Engineer: The target is a lipocalin-like domain-containing protein from Bacteroidota.

Target sequence: MKKITILFLFLATLLSCSSNDISTSKDYQEKWQLTQMTGRMANSETTGSNMEWQEFYLLNANGTFTKSREKNKVVTQISGTYRLVNSSNGNILQFTYSSESEIIGSCSSLLKEEMYFQSENIFFSNWQQCDGPGLKYEKEY

Starting nanobody: QVQLVESGGGLVQAGGSLRLSCAASGFTSLLSIIYWYRQAPGKEREWVAAIGNAGDYIEYADSVKGRFTISRDNAKNTVYLQMNSLKPEDTAVYYCYVKLGSEYWGQGTQVTVSA

Here is the predicted structure of the unmutated complex.
């Protein structure tokens, strides 16, 4: 009675996954996560949930950033601009804030922080040089 | 892994123009100063130009000021060197370079400027 017309539907998207090189220009962000804290004592390194606080930087393509710290379930966020400067030992990352905050950790300025790179995916705060904690940040994807 | 790949070199007559590209991969371009260097046969590698992440830090060697323009497209993770008013002394292999802890060099692209 009814003839079933088999419509051959290609439900598989014939597009293989696009190249991993597809870029999202103006919305691109980089997240740098605090992964290790170091105190002054030997074997004072802490990681993960054992760290005194959790923290990250979100860097935007336009040269702005947001810093976020969670400590004792309280989240504090502040923003500013970042720059790279050339030095004899490689690039120095400078964060400049628009206002003071308790989460700024710096040797010499209430409104600036400086980071130095160990590799393309790791930087450290210079705050340890003036009795701050050792703070290691790693790039997240 | 960090990779830098130059392209756009070639043969051009004096007074001509070329545009070089440096495509970067395997690192975050937001936190890098990218450099152009060049090396002529029998000479040491010399710095040509530099550009920061936002394009607000730009420097040139005196020998190329006014003729070369460096620019950056962060969306494509690519740095460009527009070379105008080329001279025979600009003949060299051109390299892009970045240092973030370790040093990274591209393979180079040949630029030849004939009289």
């Amino acid at each position: 009675m009814k003839k079933i017309t088999i419509l051959f539907l290609f439900l598989a998207t014939l597009l293989s996954c696009s190249s991993n090189d597809i870029s999202t220009s103006k919305d691109y962000q980089e997240k740098w996560q605090l992964t290790q804290m170091t105190g002054r004592m030997a074997n004072s390194e802490t990681t993960g949930s054992n760290m005194e606080w959790q923290e990250f930087y979100l860097l935007n393509a336009n040269g702005t950033f947001t810093k976020s710290r969670e400590k004792n379930k309280v989240v504090t966020q502040i923003s500013g601009t970042y720059r790279l400067v050339n030095s004899s030992n490689g690039n120095i990352l400078q964060f400049t804030y628009s206002s003071e905050s308790e989460i700024i950790g710096s040797c010499s300025s209430l409104l600036k922080e400086e980071m130095y790179f160990q590799s393309e995916n790791i930087f450290f705060s210079n705050w340890q040089q003036c009795d701050g904690p050792g703070l290691k940040y790693e790039k997240e994807y | 892994q960090v990779q830098l790949v130059e392209s756009g070199g070639g043969l051009v007559q004096a007074g001509g123009s070329l545009r070089l590209s440096c495509a970067a991969s395997g690192f975050t371009s937001l936190l890098s100063i990218i450099y152009w260097y060049r090396q002529a046969p029998g000479k040491e590698r010399e710095w040509v130009a530099a550009i920061g992440n936002a394009g607000d830090y730009i420097e040139y060697a005196d020998s190329v000021k006014g003729r070369f323009t460096i620019s950056r497209d962060n969306a494509k993770n690519t740095v460009y060197l527009q070379m105008n008013s080329l001279k025979p002394e600009d003949t060299a292999v051109y390299y892009c370079y970045v240092k973030l802890g370790s040093e990274y060099w591209g393979q180079g692209t040949q630029v030849t400027v004939s009289a």

Analyst: Every structure and binding effect here is computed, and none is measured.

Engineer: Numbering sequentially along each chain, the first mutant combines the nanobody replacements L30H and I33Y in CDR1 with L100Y in CDR3. The starting template has no reliable pose, so the old contacts are unknown. Does this help, hurt, or do neither?

Analyst: It is predicted to hurt. The pose remains uncertain with three rings replacing aliphatic side chains, and the template stays.

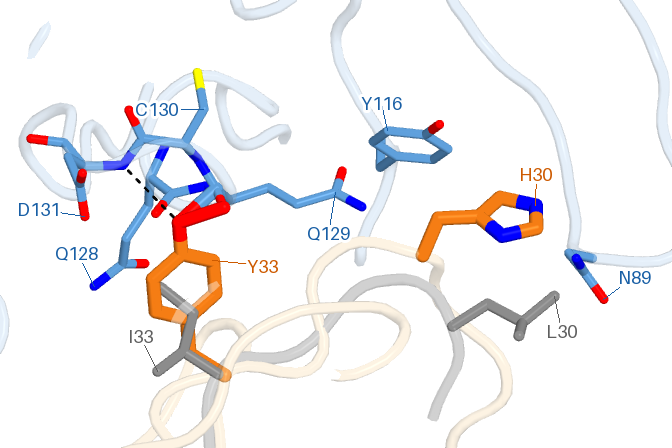
I33Y and L30H near target N89, Y116 and Q128 to D131, with old side chains gray, new ones orange and target residues blue. Here and below, any dashes link polar atoms that lie close in one sampled model; a bond that most other predictions lack is treated as absent in the text.

Engineer: S29H, D56Y and K99Y alter one residue in each CDR, none with known partners. Good or bad for binding?

Analyst: Bad, by prediction. Two charges give way to tyrosines, but no dependable pose emerges to explain the loss.

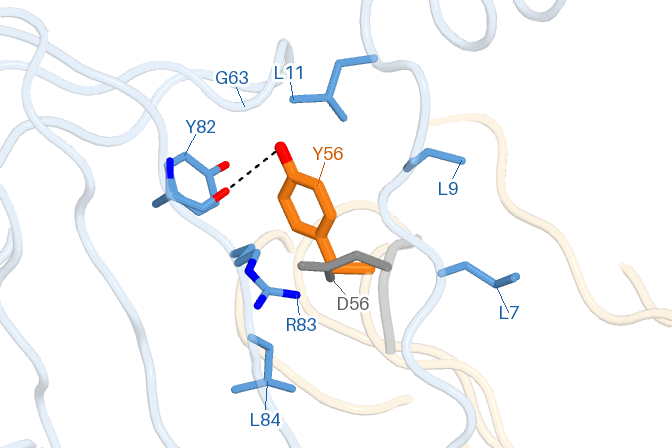
D56Y with target Y82, R83 and L84.

Engineer: With G26N, S32K and I33L, all in CDR1 and also without known contacts, is binding more or less avid than the template's?

Analyst: Less avid, as modelled. The placement is still unresolved, so I cannot single out a cause.

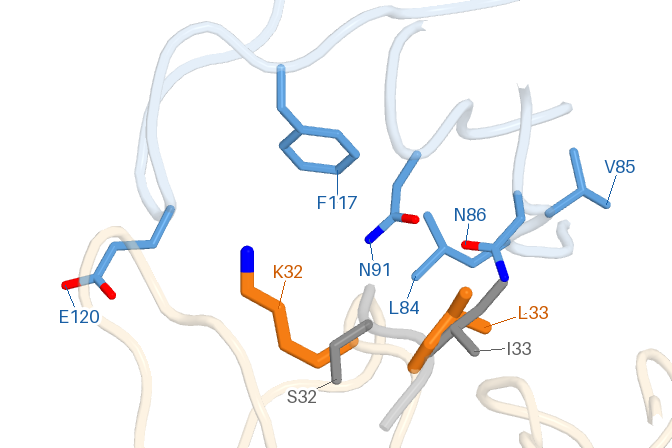
I33L and S32K with target L84, V85, N86 and N91.

Engineer: Rate L30F in CDR1 with D56G in CDR2, again without old contacts to go on.

Analyst: The pair is expected to hurt. Adding a ring and removing an acidic side chain leaves the pose unsettled.

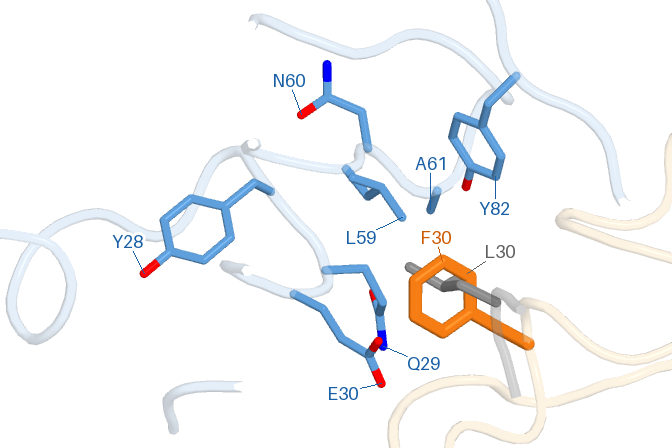
L30F with target Y28, E30, L59 and Y82.

Engineer: L31F alone enlarges a hydrophobic CDR1 residue whose partners are unknown. Good or bad?

Analyst: Bad for predicted binding, with no trustworthy pose to say why. The starting sequence remains the template.

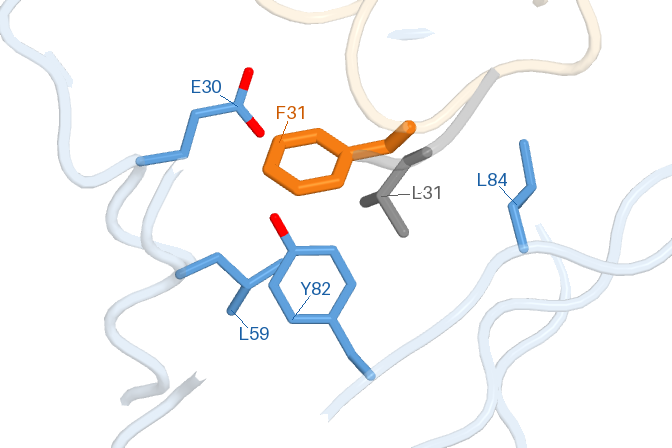
L31F with target E30, L59, Y82 and L84.

Engineer: Next come S32A and Y35F in CDR1 with S102R in CDR3, none with established contacts. More avid or less?

Analyst: More avid in the prediction, and this mutant becomes the template. A credible pose appears, with F35 against target N86, A32 grazing target L84 and N91, and R102 brushing target Q118 and S119. Shedding two hydroxyls may make CDR1 easier to bury, but the three replacements arrive together, so none takes the credit alone.

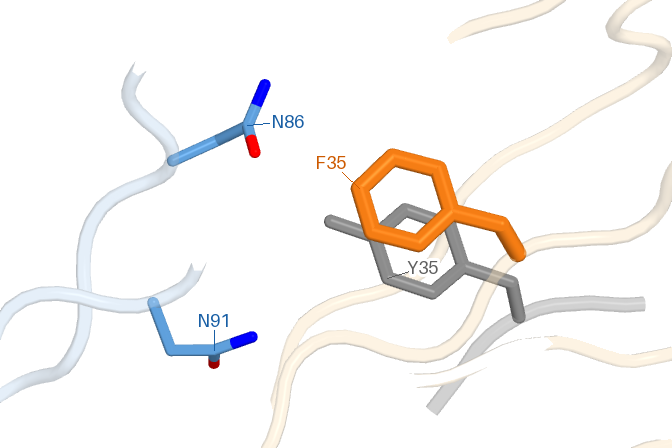
Y35F with target N86 and N91.

Engineer: Nanobody G26 in CDR1 just reaches target E120, and G101 in CDR3 skims target F117, Q118 and S119. How do you rate G26R with G101F?

Analyst: They hurt predicted binding badly, and the pose becomes unreliable. There may be no room for large side chains, or the loops may need glycine's flexibility. We keep the template.

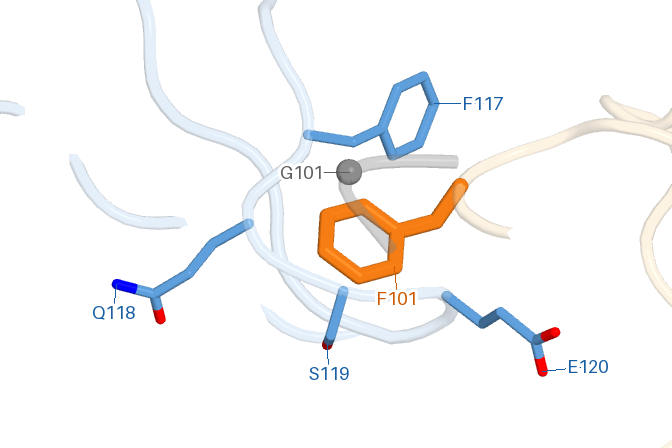
G101F with target F117, Q118, S119 and E120.

Engineer: Nanobody T28 in CDR1 rests on target Y28 and hydrogen-bonds to target E30. Is T28L good or bad?

Analyst: Good, as computed, and it carries forward. The pose shifts, and L28 settles against target W32, L84 and F117. Covering that hydrophobic patch probably outweighs the lost hydrogen bond.

Elsewhere, nanobody F27 gains contact with target E30, while nanobody Q1 and V2 reach target E120, V2 through a backbone hydrogen bond. Nanobody L30 leaves target A61, and nanobody L31 leaves target L59 and L84.

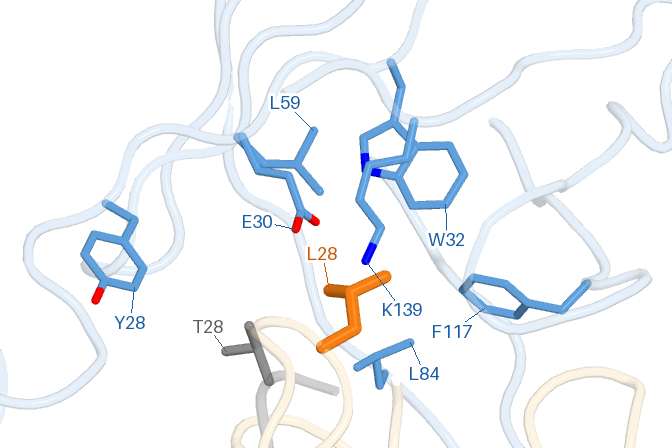
T28L with target Y28, E30, W32, L84 and F117.

Engineer: Nanobody L31 now leans on target Y82. Nanobody I33 lies against target V85 and N86, with a backbone hydrogen bond to target N91. Does L31F with I33F bind more or less avidly?

Analyst: More avidly, by prediction, giving a new template. F33 keeps those interactions and adds target L84, while F31 only grazes target A61, Y82 and L84. Broader coverage of this strand may explain the gain, which comes despite losing a salt bridge between nanobody D56 and target R83.

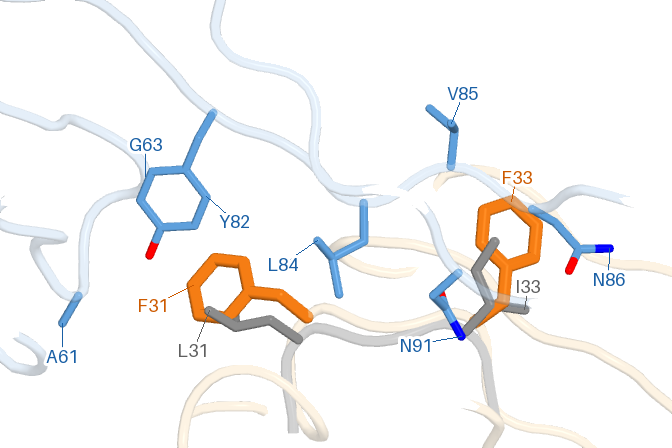
I33F and L31F with target Y82, L84, V85, N86 and N91.

Engineer: Rate F31Y, K99S and G101D together. F31 has those light contacts, and G101 still skims target F117 to S119. K99 in CDR3 lies along target N89 and G90 and forms backbone hydrogen bonds with target N91.

Analyst: They are predicted to hurt severely, and no dependable pose survives. Serine could keep backbone bonds but offers less surface than lysine, and aspartate might be repelled by target E120. Either is only a guess with three replacements at once. The template stands.

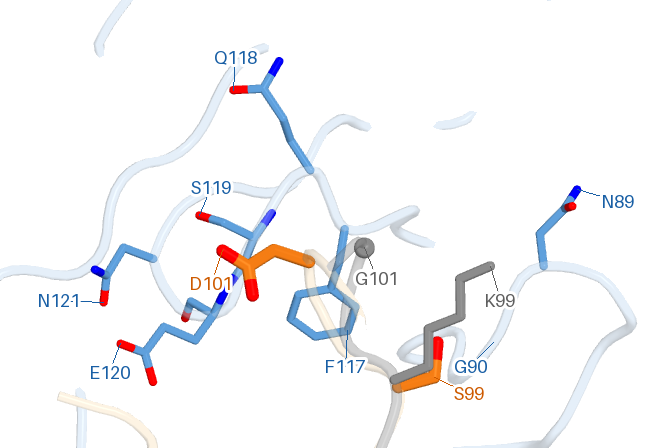
K99S and G101D with target N89, G90 and F117 to E120.

Engineer: Nanobody L100 in CDR3 sits against target N91, F117 and E120. Good or bad: L100R?

Analyst: Very bad in the model, which no longer places the nanobody with confidence. Although target E120 offers an opposite charge, a long, charged side chain probably fits poorly where leucine covers target F117. We leave it out.

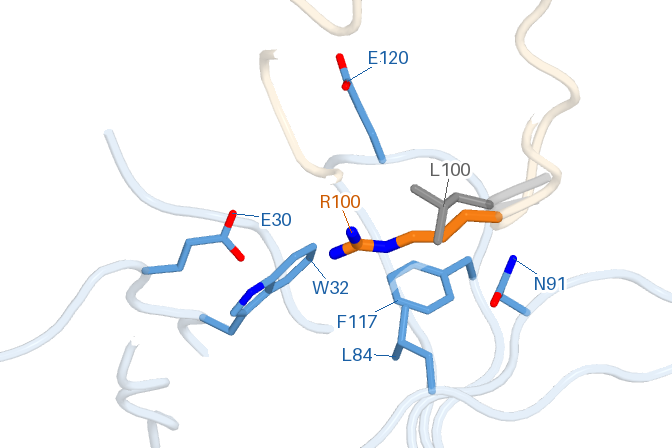
L100R with target N91, F117 and E120.

Engineer: F31L restores leucine where the ring lightly touches target A61, Y82 and L84. Is that more or less avid?

Analyst: About equally avid, as predicted, so the template keeps F31. Leucine rests on target Y82 and seems to serve as well. This suggests that I33F supplies the gain from the earlier pair.

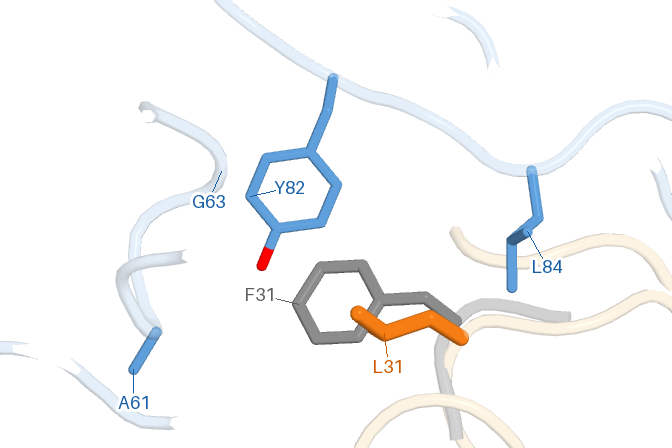
F31L with target A61, Y82 and L84.

Engineer: Back at nanobody L100, with its contacts to target N91, F117 and E120, how do you rate L100I?

Analyst: It helps predicted binding and joins the template. I100 keeps only target F117, while nanobody F31 now presses on target L84 as well as Y82. Nanobody L28 loses target W32, and nanobody Y104 loses its packing and hydrogen bond with target E120. Isoleucine stays hydrophobic and branches nearer the backbone, which may seat the loop better, but the contacts alone do not explain the gain.

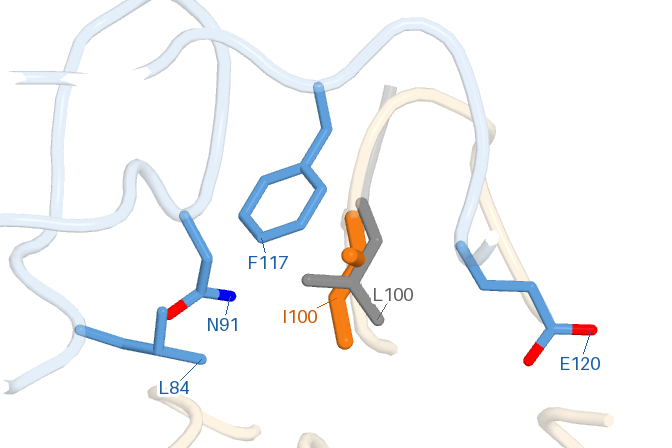
L100I with target L84, N91, F117 and E120.

Engineer: Nanobody F27 in CDR1 spreads across target Q29, E30, A61 and Y82. Is F27L good or bad?

Analyst: Bad, according to the prediction, so F27 stays. Leucine holds no consistent contact with the target. It probably lacks the reach and flat face needed to span those residues.

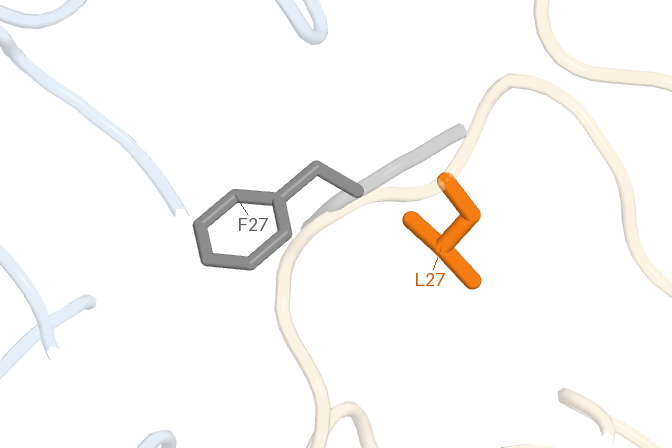
F27L, with the old binder laid onto the new pose and no target residue near enough to be drawn.

Engineer: F27N with F31Y changes that same ring and the one resting on target Y82 and L84. More avid or less?

Analyst: Far less avid, as modelled, with no reliable pose, and neither is kept. Both add polarity at packing positions, which may make burial costly. F31Y appears in two mutants that lose the pose, but never alone, so its own effect is unknown.

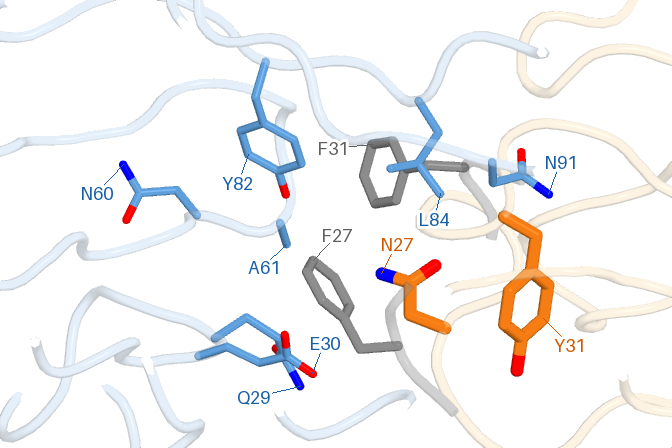
F27N and F31Y with target Q29, E30, A61, Y82 and L84.

Engineer: Rate F27Y, which adds a hydroxyl to the ring lying over target Q29, E30, A61 and Y82.

Analyst: It is expected to hurt, and the template is unchanged. Y27 contacts target Y28 and E30, giving up the other three partners. The hydroxyl may be hard to accommodate, displacing the ring. Along with the leucine result, this suggests a need for both aromatic shape and a nonpolar tip.

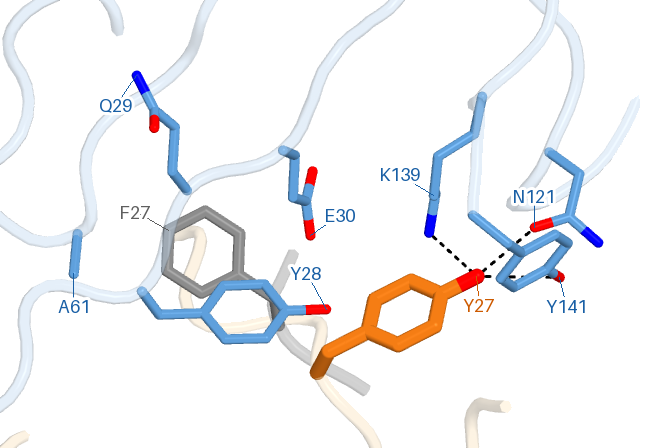
F27Y with target Y28, Q29, E30 and A61.

Engineer: Nanobody A32 makes only glancing contact with target L84 and N91. Good or bad: A32S, back to the starting residue?

Analyst: Bad for computed binding, so alanine stays. Serine grazes the same two residues, and the contacts give no explanation. A hydroxyl may be unwelcome beside target L84. The result does suggest that S32A contributes to the gain from its three-replacement mutant.

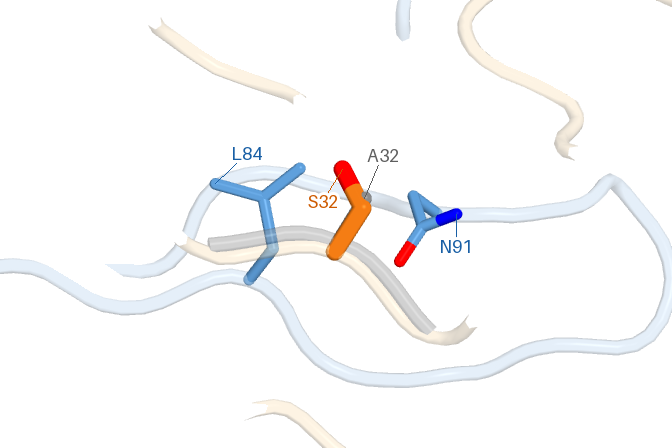
A32S with target L84 and N91.

Engineer: Nanobody F31 lies against target Y82 and L84. Does F31S bind more or less avidly than the template?

Analyst: Less avidly, by prediction. S31 touches target R83 and hydrogen-bonds to the backbone of target L84. Nanobody L28 picks up target E30 and Y82, but nanobody F27 loses target Q29, E30 and A61. Since leucine is tolerated at 31, hydrophobic bulk there probably helps position CDR1, and the new hydrogen bond does not compensate.

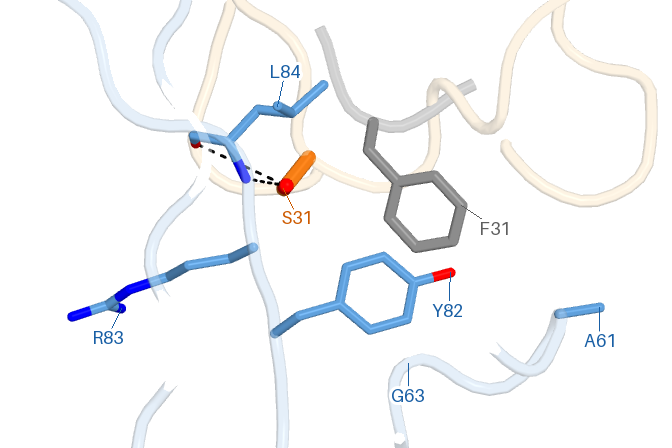
F31S with target Y82, R83 and L84.

Engineer: Which design comes out best overall?

Analyst: The current template, carrying T28L, L31F, S32A, I33F, Y35F, L100I and S102R. It has a confidently modelled interface and far better predicted binding than the start.

Final nanobody: QVQLVESGGGLVQAGGSLRLSCAASGFLSLFAFIFWYRQAPGKEREWVAAIGNAGDYIEYADSVKGRFTISRDNAKNTVYLQMNSLKPEDTAVYYCYVKIGREYWGQGTQVTVSA

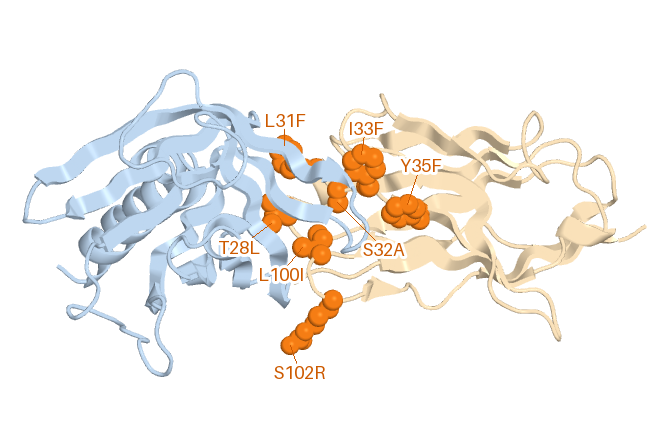
The whole final complex, with the target pale blue, the binder pale orange and side chains that differ from the start as orange spheres.

Engineer: What does this target want from a binder?

Analyst: The predictions favor a largely hydrophobic CDR1 over the target's strands. That means phenylalanine at 27 across target Q29, E30, A61 and Y82, leucine at 28 on target F117, and phenylalanine or leucine at 31 by target Y82. They prefer alanine to serine at 32, and phenylalanine at 33 on target V85 and N86.

In CDR3 they favor isoleucine at 100, also on target F117. Nanobody K99 lies on target N89 and G90 and, like F33, makes backbone hydrogen bonding with target N91. At the edges, nanobody R102 meets target S119, and framework V2 bonds to target E120.

They disfavor leucine or tyrosine at 27, serine at 31 and arginine at 100. Replacing nanobody G26, K99 or G101 also looks risky, though those positions change only in combinations. Here, predicted binding tends to gain more from well-fitted nonpolar side chains than from added hydroxyls or charges.